The starting design was an antibody Fv that sat across helices and loops of its target, an AI2M/AI1M-like HNH endonuclease domain-containing protein from Bacillota. Every structure and outcome here was computed, and none was measured.

Target: MIHKQKFYLKKPTLGLRLKNNKCEWCGKETNNLKVYQVKKLKDLIDEYAWHVFMKSINRKTLVVCNECFEKINNSNEE

Starting design: VH: EVQLVESGGGLVQPGGSLRLSCAASGFTFDEAGMHWVRQSPGKGLEWVARIRPRSGNTRYADSVKGRFTISADTSKNTAYLQMNSLRAEDTAIYYCSRTSFFGPEHIDYWGQGTLVTVSS VL: DIQMTQSPILLSASVGDRVTITCRASQDILSFLAWYQQRTNGSPRLLIYSADVLQSGVPSRFSGSRSGTDFTLTISSLQPEDIADYYCQQYYSDPYTFGAGTKVEIK

Structure prediction before any mutation:
């Protein structure tokens, strides 16, 4: 049994990203953050800028402020 | 340094055609949105078209839809605007501009502009 | 289409004055608004994006604010090089639309 892995890599978990109080899309500081999530990065078409960005950071989640979340959801419903 | 250099403007008769070019440098071309925006005394600044060079997805203002075609050649880092069936109201300075896919989609750089005059 | 109504059309002020330009959107655009400066014979230059974020390299005397659908560009102390036309632009939805502009001149 291999015990302990106290040192974490520099890449934060989703929980740590939510506590960072910063929108990953627009950079605004806020404690009102939401998570936008997609199923598979490779299935995304490059119709939307935030999909291109998520591919560039190789993450299926994007932690965003209310305004960015609202814009993303309004665009996806069309 | 980001540079956008437009060319191809000139004098053309109504009903004629003209092709504008925008040579881009200083950034990764297929990670940006490329736009044409025009400026005239009568209508001020007016967005014309956008292309996302990586996917080829395009959008057009209603006033030019069906007459203008935006395109991009990623191997040349160049965007184009093919303008057909030109009208007097298309007379304007045409600016090439870009948006970044990294962060908010505001226009952050503009070229120097190229003048298109549509007149008999 | 979202209309952007800009005022005043012409603004005359003295060097050192605090000047304010306003822009109203015809519908909610959240904070997806930019301000541009265009000097005579020049191209537009980005000053402010996201309603209140100063673009890199733009002097700190420029600032932006939002109250609902009303947006304000402020120059805290007008300088001779600030003689220009100023435009707001929404980028919330297609088509992107611009205000008609405000000409700023020095008395």
């Amino acid at each position: 049994m291999i015990h302990k892995q106290k040192f974490y890599l520099k890449k934060p978990t989703l929980g740590l990203r939510l506590k960072n109080n910063k929108c990953e899309w627009c950079g605004k500081e806020t404690n009102n953050l939401k998570v936008y999530q997609v199923k598979k990065l490779k299935d995304l078409i490059d119709e939307y800028a935030w999909h291109v960005f998520m591919k560039s950071i190789n993450r299926k989640t994007l932690v965003v402020c209310n305004e960015c979340f609202e814009k993303i959801n309004n665009s996806n419903e069309e | 340094e980001v540079q956008l250099v437009e060319s191809g403007g000139g004098l053309v008769q109504p009903g004629g055609s003209l092709r504008l070019s925008c040579a881009a440098s200083g950034f990764t071309f297929d990670e940006a949105g490329m736009h044409w925006v025009r400026q005239s005394p009568g209508k001020g600044l007016e967005w014309v078209a956008r292309i996302r060079p990586r996917s080829g997805n395009t959008r057009y203002a209603d006033s030019v839809k069906g007459r203008f075609t935006i395109s991009a050649d990623t191997s040349k880092n160049t965007a184009y605007l093919q303008m057909n069936s030109l009208r007097a109201e298309d007379t304007a300075i045409y600016y090439c501009s870009r948006t970044s896919f990294f962060g908010p989609e505001h226009i952050d750089y503009w070229g120097q502009g190229t003048l298109v005059t549509v007149s008999s | 289409d979202i209309q952007m109504t800009q005022s005043p059309i012409l603004l005359s002020a003295s060097v050192g004055d605090r000047v304010t330009i306003t822009c109203r959107a015809s519908q909610d655009i959240l904070s997806f608004l930019a301000w541009y400066q265009q000097r005579t014979n020049g191209s537009p230059r980005l000053l402010i994006y996201s309603a209140d974020v100063l673009q890199s390299g733009v002097p700190s005397r420029f600032s932006g604010s939002r109250s609902g659908t009303d947006f304000t560009l402020t120059i805290s102390s007008l300088q001779p090089e600030d003689i220009a036309d100023y435009y707001c632009q929404q980028y919330y939805s297609d088509p992107y639309t611009f205000g008609a502009g405000t000409k700023v001149e020095i008395k």

Numbering is sequential along each chain. Binder residues are marked heavy or light, and unmarked residues belong to the target. CDR-H2 faced the acidic pair D46 and E47, while CDR-H3 covered C26 and a helical patch of A49, V52, F53 and S56. The light chain met E67, E70, K71 and N74. Each mutant was made from and compared with the incumbent, the best design so far.

Heavy R59N/F102Y with light F32E changed, respectively, a salt bridge to E47, a ring against F53 and S56, and a ring against E67 and K71. Computed binding went down sharply. No reliable pose emerged, but losing the salt bridge and putting an acid near E67 were both plausible costs.

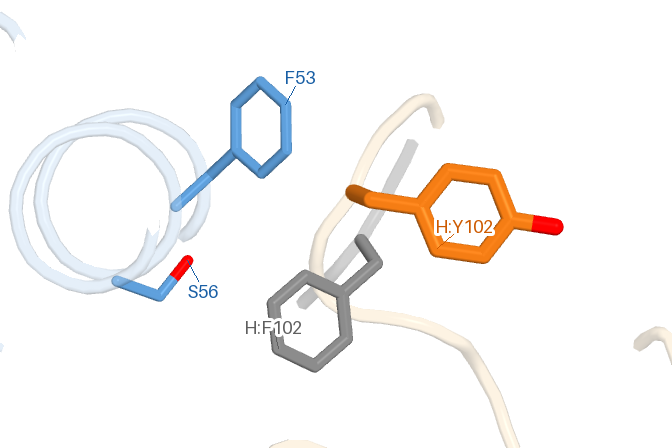
Heavy F102Y beside target F53 and S56, with the old side chain gray, the new one orange and target residues blue. Here and below, any dashes link polar atoms that lie close in one sampled model; the text follows the consensus of the predictions, so the two can differ.

Heavy S55T/P104F with light Y92D replaced residues that touched D46, rested on C26 and hydrogen-bonded to N74. This mutant was a poorer predicted binder. Its placement was uncertain, so contacts could not explain the drop.

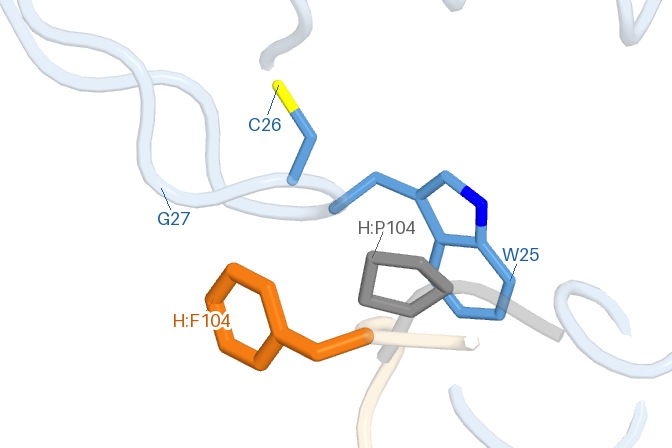
Heavy P104F near target W25, C26 and G27.

In heavy F101Y/G103I with light F32L, the heavy phenylalanine had lain on A49 and V52, the glycine had grazed W25, and the light phenylalanine had met E67 and K71. The result was a much poorer predicted binder with no settled pose. Crowding where the glycine had been was one possible cause.

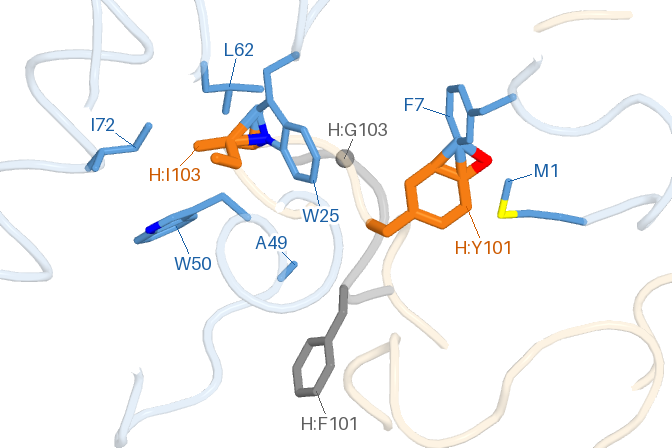
Heavy F101Y/G103I among target residues including W25, A49 and W50.

Heavy R52N came with light F32D/S50G. The arginine had hydrogen-bonded to the E47 backbone, the phenylalanine had covered E67 and K71, and the serine had brushed K28. Computed binding went down, and the complex could not be modelled with confidence. An acid near E67 may again have been unwelcome.

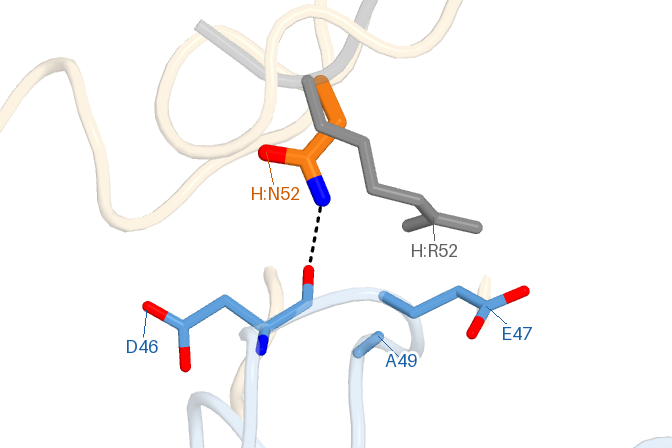
Heavy R52N beside target D46, E47 and A49.

Heavy R54L/F101L put leucines in place of a salt bridge to D46 and a ring on A49 and V52. Computed binding was essentially unchanged, and the starting design remained the incumbent. The leucines only skimmed D46 and F53, respectively, but heavy P104 gained contact with W25, perhaps offsetting the losses.

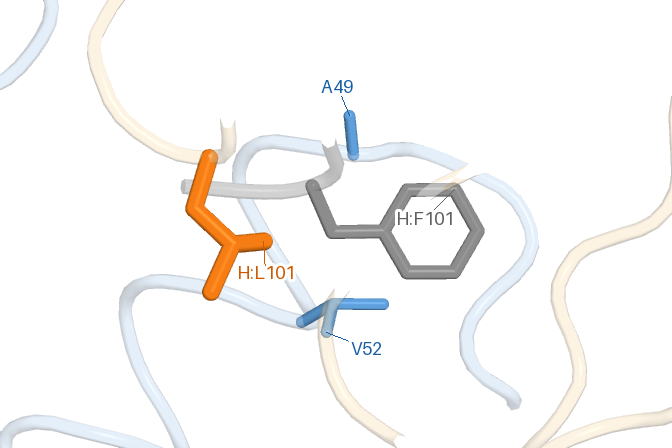
Heavy F101L with target A49 and V52.

Of the residues changed in heavy G33S/R52Y/S100R, only the arginine had steadily touched the target, at E47. The mutant was a better predicted binder and became the incumbent. Heavy Y52 lay against Y48, A49 and V52 and hydrogen-bonded to the A49 backbone, while light Y92 gained contact with K71. The other two new residues made no steady contact, so the tyrosine's broader fit was the likeliest reason, though it was not tested alone.

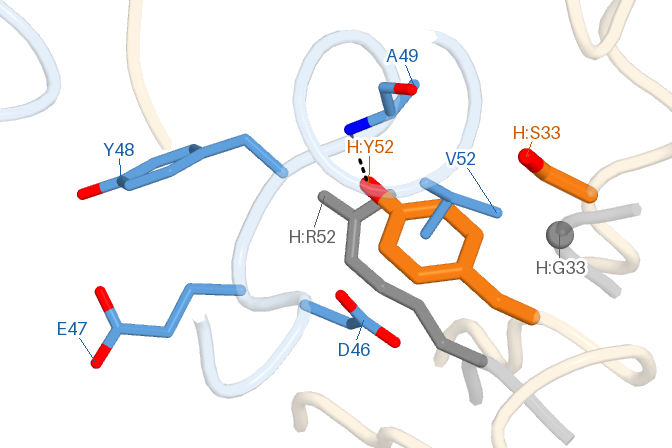
Heavy G33S/R52Y with target D46 through A49 and V52.

Heavy R54Y/I107L with light L30G altered an arginine now resting on V52, an isoleucine without steady contact, and a leucine against E67 and E70. Computed binding fell steeply, leaving no dependable pose. Glycine could not supply the leucine's packing, which may have contributed.

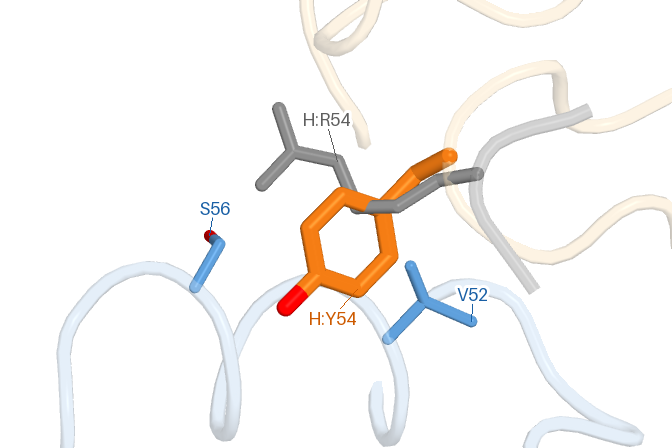
Heavy R54Y near target V52 and S56.

Heavy Y52F/F101W with light F32Y exchanged aromatic rings. The first had hydrogen-bonded to A49, the second had touched V52, F53 and S56, and the third had touched E67, C68 and K71. This gave a poorer predicted binder. Heavy F52 kept its packing but, lacking the hydroxyl, lost the hydrogen bond. Heavy W101 retained only F53 and light Y32 only K71, so any of these losses could have mattered.

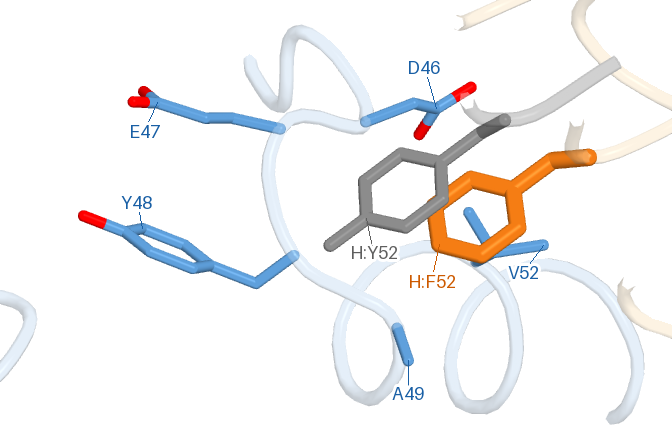
Heavy Y52F with target Y48, A49 and V52.

Heavy R54L/F101L was then tried on the newer incumbent, where the arginine lay on V52 and the phenylalanine on V52, F53 and S56. Computed binding went up, and both mutations were carried forward. Heavy L54 grazed V52, heavy L101 settled on A49, and heavy F102 gained V52. The pair had been neutral earlier, possibly because the arginine then had a salt bridge to lose.

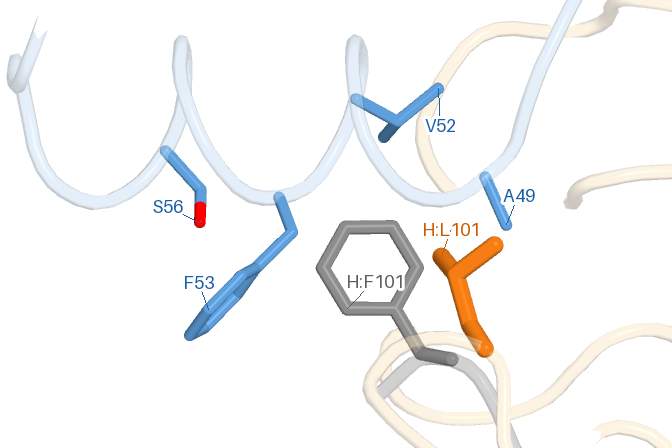
Heavy F101L beside target A49, V52, F53 and S56.

Heavy Y52W/R59S with light Y92E replaced the tyrosine bonded to A49, the arginine paired with E47, and the tyrosine on K71 and N74. It was a far poorer predicted binder. The pose shifted, and although heavy W52 kept the packing, the A49 bond and E47 salt bridge disappeared. Heavy R50 let go of E47, heavy S55 and N57 lost their packing on D46, and light E92 made only a backbone hydrogen bond to K71. A loosened hold on the acidic loop probably contributed.

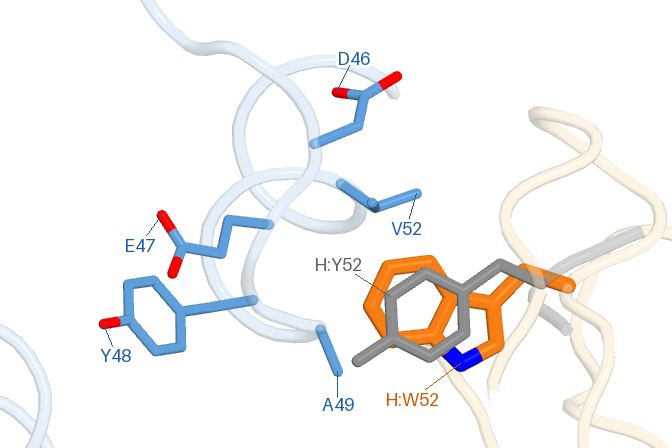
Heavy Y52W with target D46 through A49 and V52.

Heavy N57H/F102W with light F32Y changed an asparagine bonded to the D46 backbone, a ring on V52 and F53, and the ring on E67, C68 and K71. Computed binding dropped a long way. Heavy H57 kept its bond and heavy G103 gained bonds to W25, but the new rings held only F53 and K71, respectively, and heavy R50 lost its bond to E47. The losses apparently outweighed the gains.

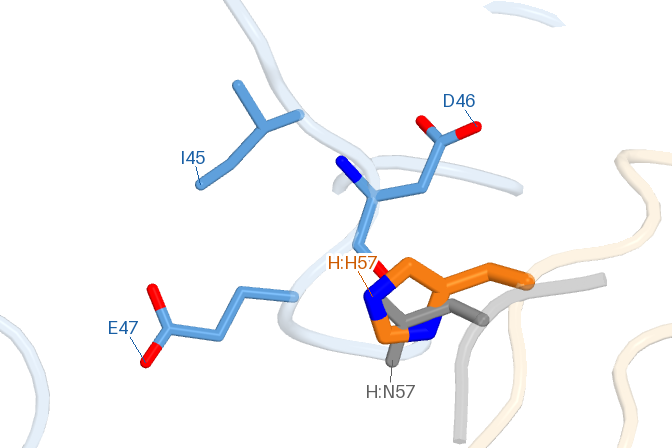
Heavy N57H beside target I45, D46 and E47.

In heavy Y52V/E105Y with light Y92T, the old residues had covered Y48, A49 and V52, formed a salt bridge with K71, and touched K71 and N74. The mutant was a much poorer predicted binder and could not be placed reliably. Shrinking both tyrosines and removing the charge likely stripped support from both chains.

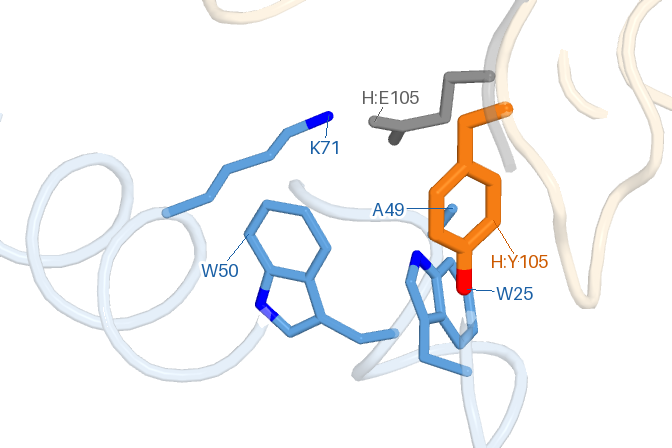
Heavy E105Y, laid onto the earlier design's pose, with target W25, A49, W50 and K71.

Heavy F102W with light S31M changed the ring on V52 and F53 and a serine hydrogen-bonded to E67. Computed binding declined. The tryptophan touched H3 and F53, while the methionine lay against E67 without bonding to it, and light R66 lost its salt bridge there. Depriving that carboxylate of polar partners was a likely cost.

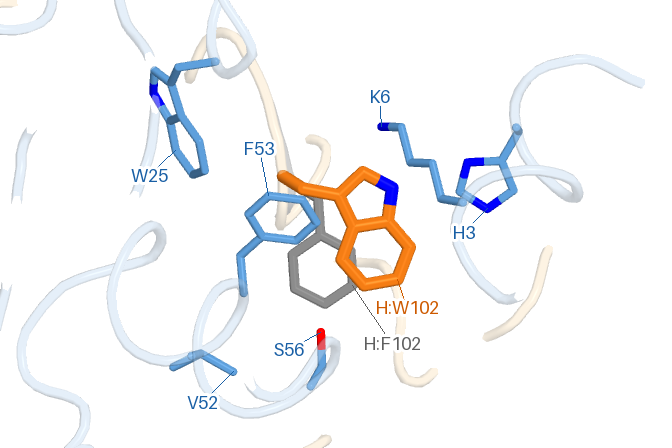
Heavy F102W among target residues including H3, V52 and F53.

Heavy R50H/Y52K/G103W replaced the residues bonded to the E47 and A49 backbones, plus the glycine beside W25. A far poorer predicted binder resulted, with no trustworthy pose. Lost backbone bonds or added bulk at the glycine could have been responsible.

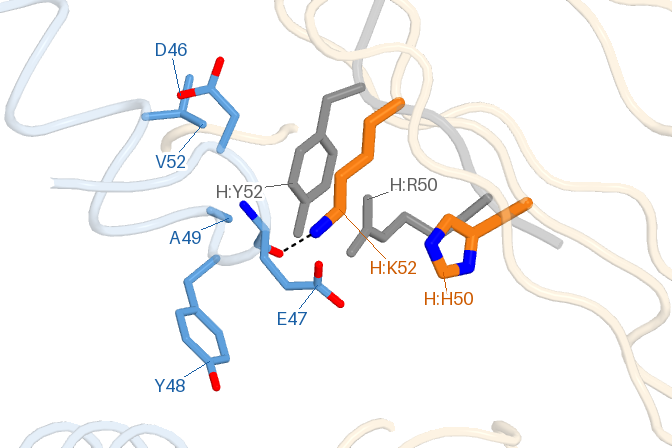
Heavy R50H/Y52K with target D46 through A49 and V52.

Heavy E105Y with light Y91E changed partners of K71, one salt-bridged to it and the other bonded through its own backbone. Computed binding went down heavily. Heavy Y105 rested on W25 and light E91 kept the backbone bond, but heavy F102 lost V52 and light Y92 its packing on N74. The relocated acid did not restore the salt bridge, which suggested that the charge's position mattered.

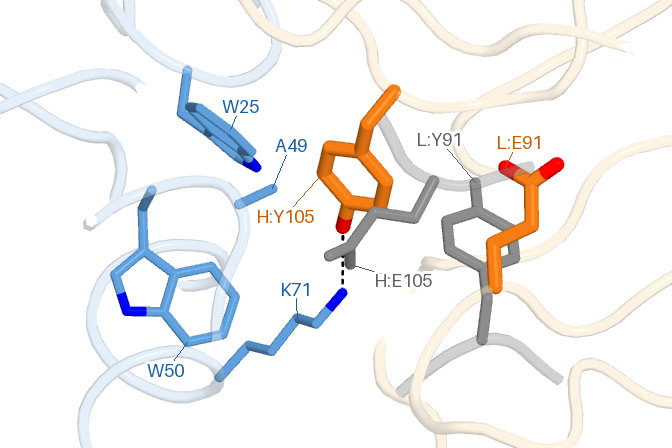
Heavy E105Y and light Y91E with target W25, A49, W50 and K71.

Heavy P53V with light D94I/P95D changed residues that had no steady target contact. The mutant was a better predicted binder and took over as incumbent. Only light I94 reached the target, at Y48. Heavy Y52 and N57 gained bonds to the E47 and I45 backbones, respectively, and heavy S55 reached V52, though light Y92 lost its packing on N74. The new hydrophobic contact may have helped, as may loop adjustments after removing the prolines.

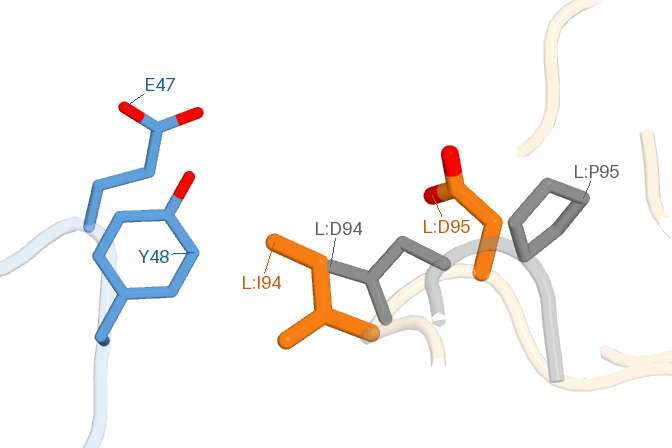
Light D94I/P95D near target E47 and Y48.

That mutant was the best overall and a far better predicted binder than the start, with a confidently modelled interface. It carried heavy G33S/R52Y/P53V/R54L/S100R/F101L and light D94I/P95D.

Final design: VH: EVQLVESGGGLVQPGGSLRLSCAASGFTFDEASMHWVRQSPGKGLEWVARIYVLSGNTRYADSVKGRFTISADTSKNTAYLQMNSLRAEDTAIYYCSRTRLFGPEHIDYWGQGTLVTVSS VL: DIQMTQSPILLSASVGDRVTITCRASQDILSFLAWYQQRTNGSPRLLIYSADVLQSGVPSRFSGSRSGTDFTLTISSLQPEDIADYYCQQYYSIDYTFGAGTKVEIK

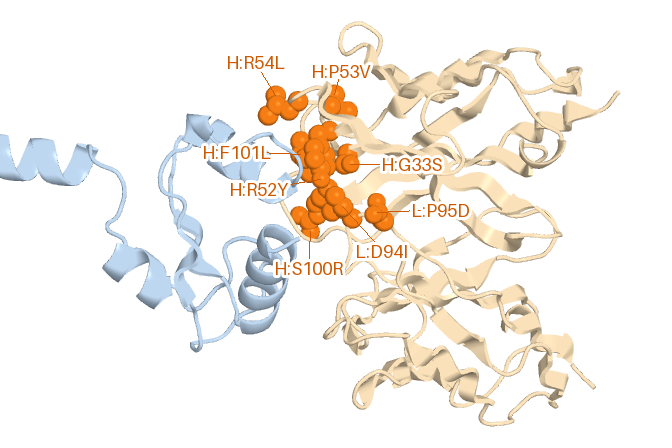
The whole final complex, with the target pale blue, the binder pale orange and side chains that differ from the start as orange spheres.

The predictions favored hydrophobic cover over Y48, A49, V52 and F53: tyrosine at heavy 52, which also bonded to the target backbone, leucine at heavy 101 alongside leucine at heavy 54, phenylalanine at heavy 102, and isoleucine at light 94. Around that patch they favored matched polar partners, with heavy R50 and R59 at E47, heavy E105 at K71, and light S31 and R66 at E67. Light L30, F32 and Y92 completed the contact from E67 to N74.

The changes to avoid, by these predictions, were acids at light 32 or 92, tryptophan at heavy 52, 101 or 102, bulk at heavy 103, and loss of the salt bridges to E47, E67 or K71. Because every mutant combined mutations, each single-position preference remained an inference.